The target is a DUF5085 domain-containing protein from Bacillota. The site the binder covers spans several strands, their neighbouring loops and a stretch of helix.

Target sequence: MKIKRGPVVFNNVISAKARTDMNEWFHAAREFRNAIIKNGLYSTGPIIYQVANIDEAANEADYIFYVPVNRPVEMKDSGQFSFIELFEFPDVLIVRHADLEEDIEETYDILRECADAYTVKISEPFYNIYLDVYGDGMIDVFAPIVEEGSND

The starting design, an 87-residue minibinder: RTFVLVIKELKDDDDDDFKAYLYDEFDDNYYEIPYFDDPEDILDNDDYTYYNSYVNEDDDDYFYFFWFTPKDDDEDALENIIKLLSQ

Every structure and outcome described here comes from computational prediction, not measurement. Each trial makes one change to the current lead, the best binder so far, and only improvements are carried forward.

What does F65P do in the binder's fifth strand? The modelled interaction gets weaker. Phenylalanine rests against target L131 and V133, whereas proline only grazes L131. Proline also lacks the backbone NH used in strand pairing, so it may disturb the sheet.

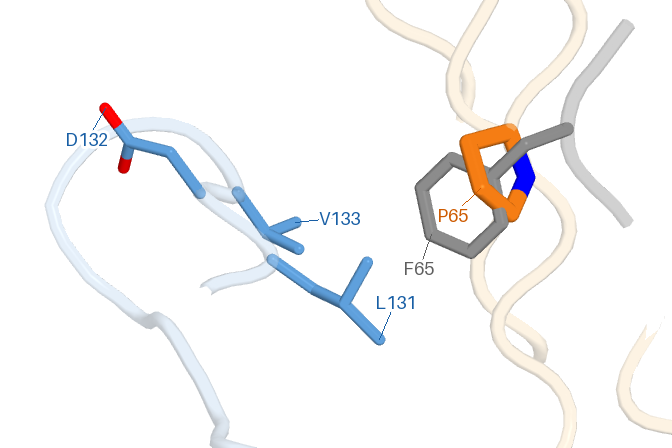
F65P beside target L131, D132 and V133, with the old side chain in gray, the new one in orange and target residues in blue. Dashes in these pictures mark polar contacts in a single prediction; the discussion ignores those that don't recur across predictions.

How does W67I fare, further along that strand? It underperforms badly in silico. Tryptophan lies against target T44, G45 and P46, and with isoleucine the binder cannot be placed reliably. A broad, flat ring probably covers this loop as a short, branched side chain cannot.

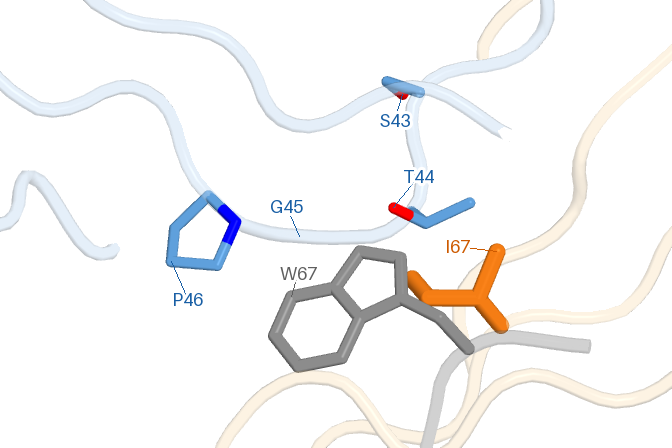
W67I beside target S43, T44, G45 and P46.

What follows from Y54K in the fourth strand? The modelled interaction gets far weaker. Tyrosine sits against target I129, L131 and D140 and hydrogen-bonds to D140. Lysine could in principle pair with that aspartate, yet no dependable arrangement of the complex emerges, suggesting that charge cannot replace the ring.

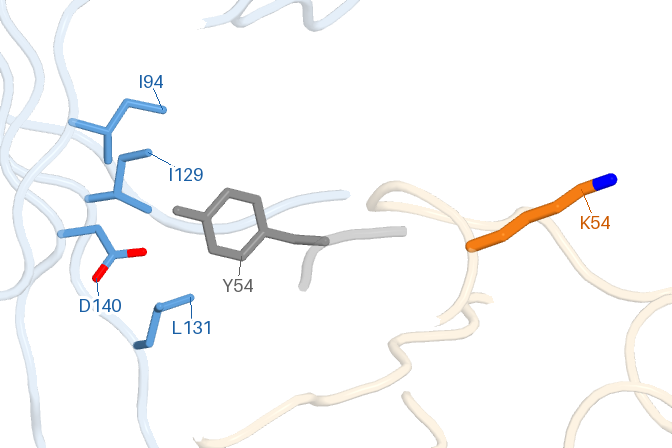
Y54K, laid onto the earlier design's pose, with target I94, I129, L131 and D140.

Does V6F, in the first strand, make a difference? The prediction stays about level. Valine has no consistent contact with the target, while phenylalanine reaches target V133, apparently to little benefit.

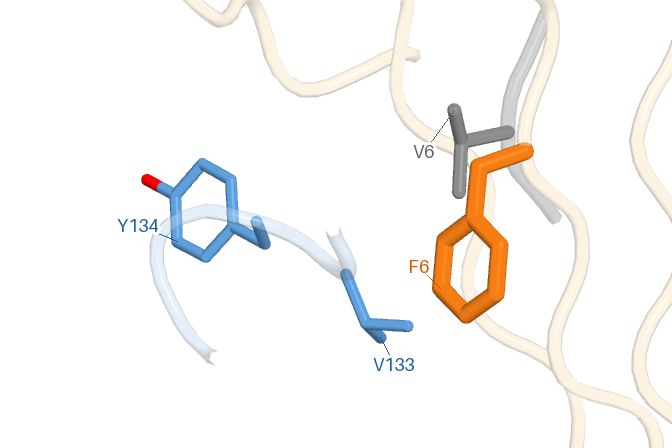
V6F near target V133 and Y134.

What about F65V, back in the fifth strand? It underperforms the current lead in silico, and the packing against target L131 and V133 disappears. Valine suits strands well, so the shortcoming it shares with proline is probably a lack of reach.

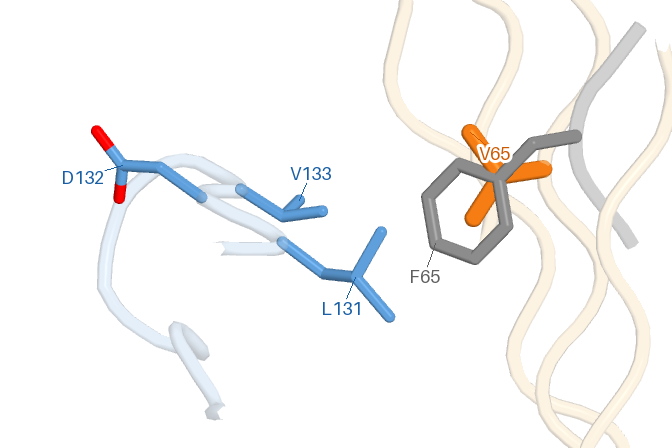
F65V with target L131, D132 and V133.

How does the fourth strand take D58T? The modelled interaction is essentially unchanged. Aspartate only brushes target R96, while threonine settles against it. Binder E57 gains a hydrogen bond from its backbone to target R96 but stops packing against target K4, so the effects may cancel.

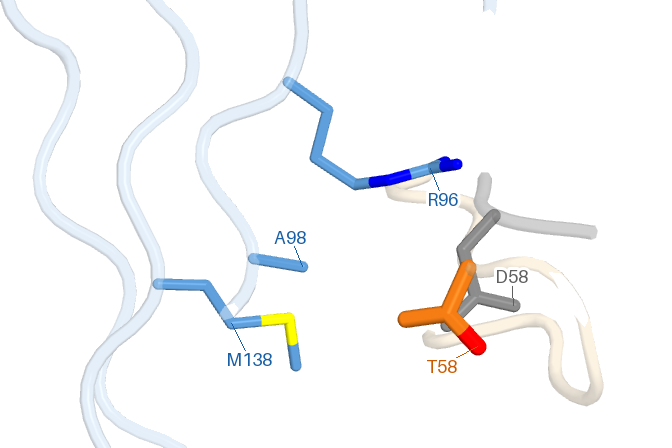
D58T near target R96, A98 and M138.

Where does V6L leave the design? It roughly ties with the current lead in silico. Leucine meets both target V133 and Y134, where valine makes no lasting contact. Since two larger side chains now reach this loop without helping, the position probably lies at the margin of the interface.

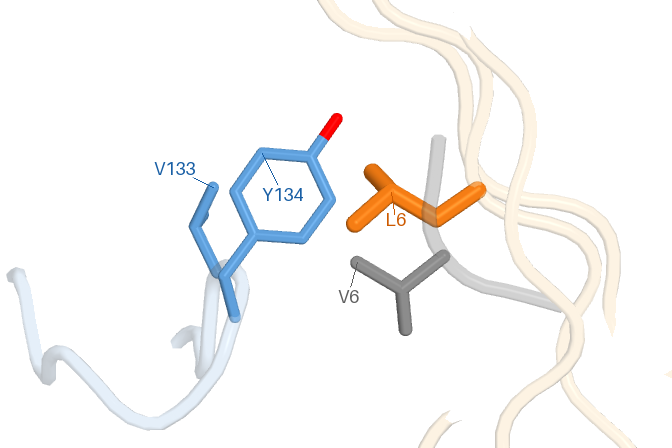
V6L near target V133 and Y134.

What comes of F63W in the fifth strand? The modelled interaction gets stronger, and this becomes the current lead. The larger ring keeps target V133 and also reaches M138, plausibly burying more nonpolar surface. Elsewhere, binder N56 now touches target M138, and binder E25 and D58 gain hydrogen bonds to target R33 and K2, respectively.

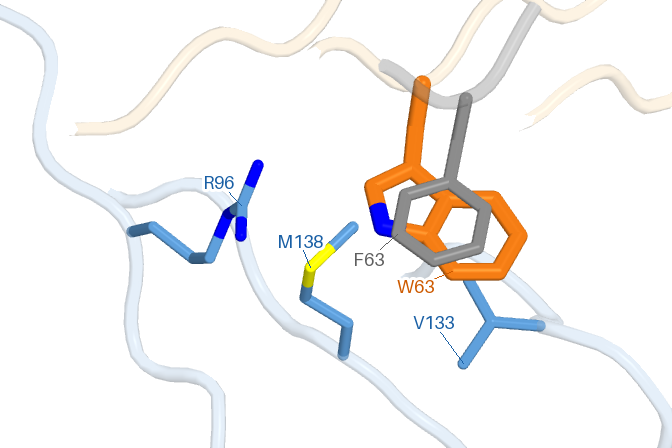
F63W with target R96, V133 and M138.

How does the new lead respond to W67N? It underperforms by a wide margin in silico. With asparagine in place of the ring that covers target T44, G45 and P46, the binder's placement becomes uncertain. A polar and a nonpolar replacement have both cost heavily, which points to tryptophan's size and shape as what matters.

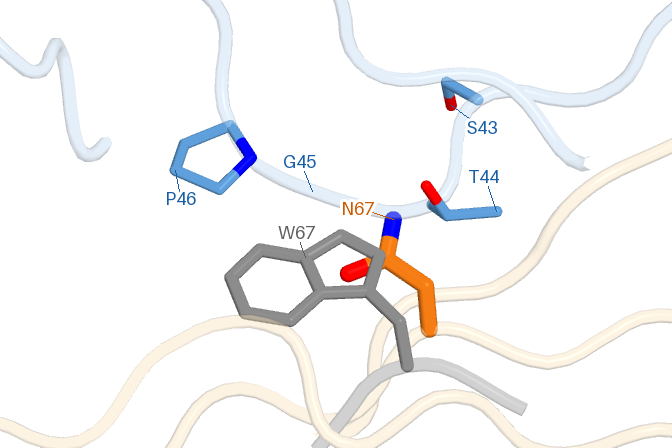
W67N beside target S43, T44, G45 and P46.

What happens with E25Q, in a binder loop? The modelled interaction weakens. Both residues hydrogen-bond through their backbone to target R33, but the bond to target S43 shifts to that residue's backbone. Farther off, binder N56 loses contacts with target R96 and M138, and binder D58 its bond to target K2. Removing a negative charge near the positive R33 may contribute.

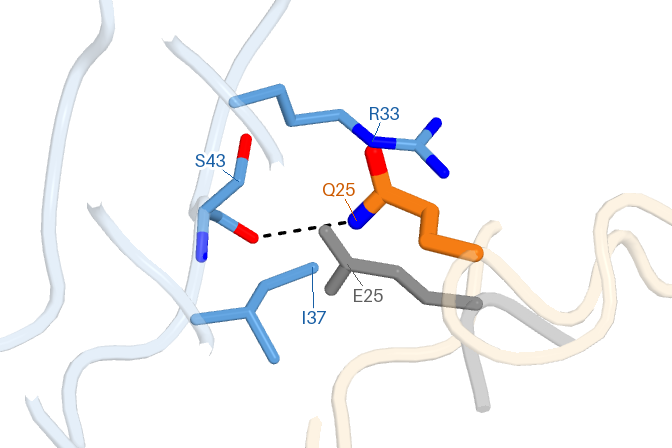
E25Q near target R33, I37 and S43.

Does L10I, in the first strand, matter? It outperforms the current lead in silico and takes its place. Neither side chain keeps contact with the target, so direct contacts do not explain the result. Binder W67 gains a hydrogen bond to the backbone of target G45, while binder E25 and E57 each lose a contact, perhaps reflecting a small shift in how the sheet sits.

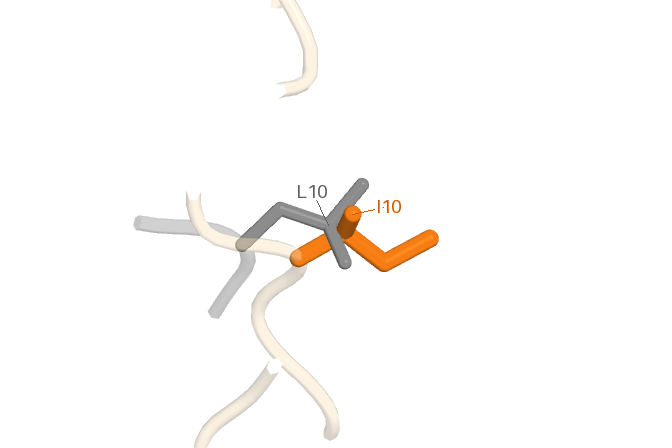
L10I, with no target residue close enough to be drawn.

What is the effect of N56S in the fourth strand? The modelled interaction strengthens, and the change is kept. Asparagine hydrogen-bonds to target R96 and D140 and presses against L131, M138 and D140. Serine gives up that packing but keeps both bonds and adds one from its backbone to R96. The smaller side chain may let the strand fit this polar patch more closely.

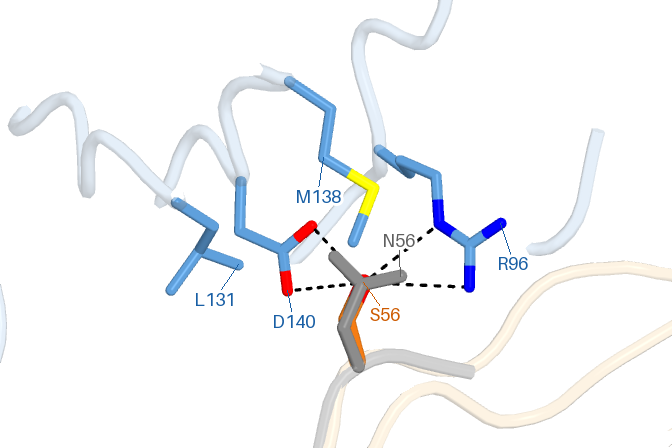
N56S with target R96, L131, M138 and D140.

How does Y30T play out in the third strand? The computed outcome is much the same. Tyrosine hydrogen-bonds to target D132 and lies along D132, V133 and Y134, whereas threonine retains only the contact with Y134. The contacts do not explain why so much can be lost at no clear cost.

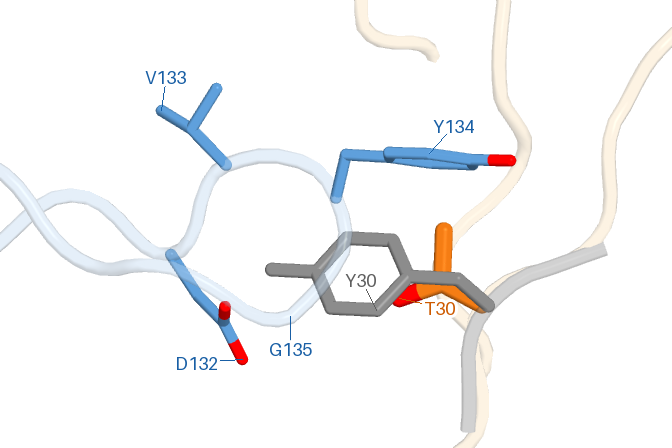
Y30T beside target D132, V133, Y134 and G135.

What does E57H bring to the fourth strand? In silico, it underperforms. Histidine preserves the contacts with target K4 but loses glutamate's packing and salt bridge with K2, and binder D59 lets go of target M1. A negative side chain probably suits these two lysines better than a mostly neutral ring.

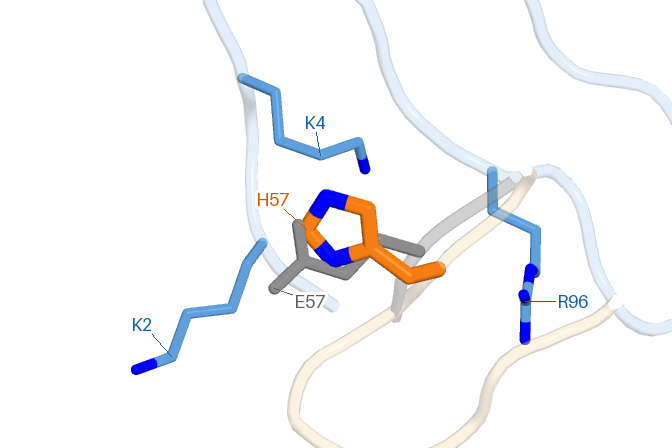
E57H near target K2, K4 and R96.

And N52T, earlier in the same strand? The modelled interaction holds about steady. Asparagine hydrogen-bonds to the backbone of target T44, while threonine merely skims T44 and G45. That bond seems to be dispensable.

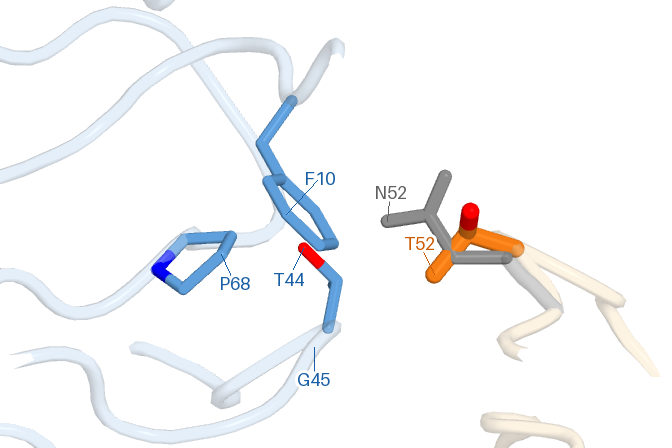
N52T with target F10, T44, G45 and P68.

How does E25D compare with the current lead? The two are about even in silico. Glutamate leans on target R33 and hydrogen-bonds to S43, whereas aspartate forms a salt bridge with R33, and binder D28 loses its own with target R30. Set beside the glutamine trial, this suggests that charge matters more here than length.

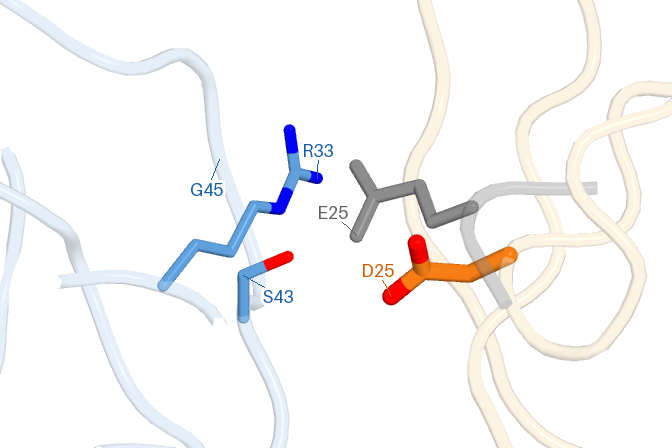
E25D near target R33, S43 and G45.

What results from D59E, in the loop after the fourth strand? The prediction hardly moves. Glutamate keeps the hydrogen bond to the backbone of target M1 and drops aspartate's packing against that residue, which appears to count for little.

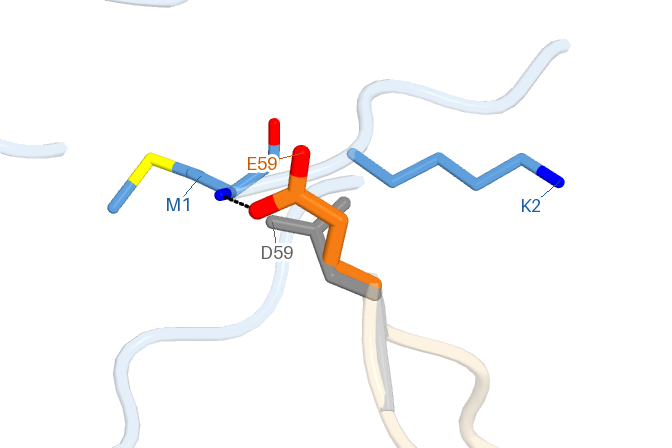
D59E beside target M1 and K2.

The best design overall carries F63W, L10I and N56S. It far outperforms the starting design in silico, and its interface is predicted with confidence.

Final sequence: RTFVLVIKEIKDDDDDDFKAYLYDEFDDNYYEIPYFDDPEDILDNDDYTYYNSYVSEDDDDYWYFFWFTPKDDDEDALENIIKLLSQ

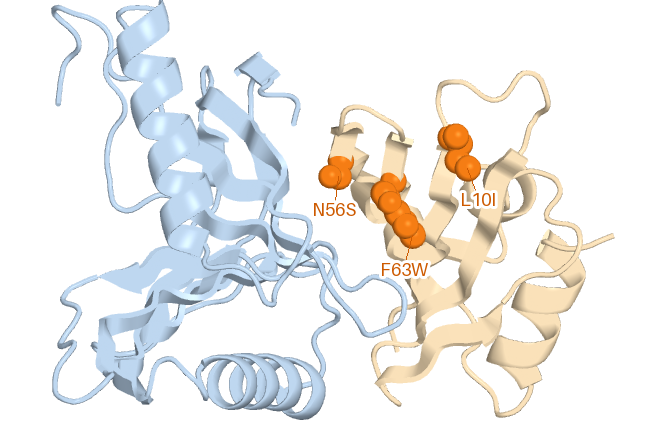
The whole final complex, with the target in pale blue, the binder in pale orange and the side chains that differ from the start as orange spheres.

Against this target, the predictions favor a core of large aromatic side chains on the binder's fourth and fifth strands. Binder Y54 covers target I129 and L131 while bonding to D140, and binder W67 lies on the target loop from T44 to P46. Binder F65 and W63 share the nonpolar patch of target L131, V133 and M138.

Around that core, they favor a small hydrogen-bonding serine at binder position 56, facing target R96 and D140, and acidic side chains at binder positions 57 and 25, near target K2 and R33 respectively. Isoleucine is preferred to leucine at binder position 10, probably for an indirect reason, while positions 6, 30, 52, 58 and 59 tolerate the changes tried. What the predictions advise against is removing the charge at binder position 25 or 57, shrinking F65 and, above all, giving up the rings of Y54 or W67.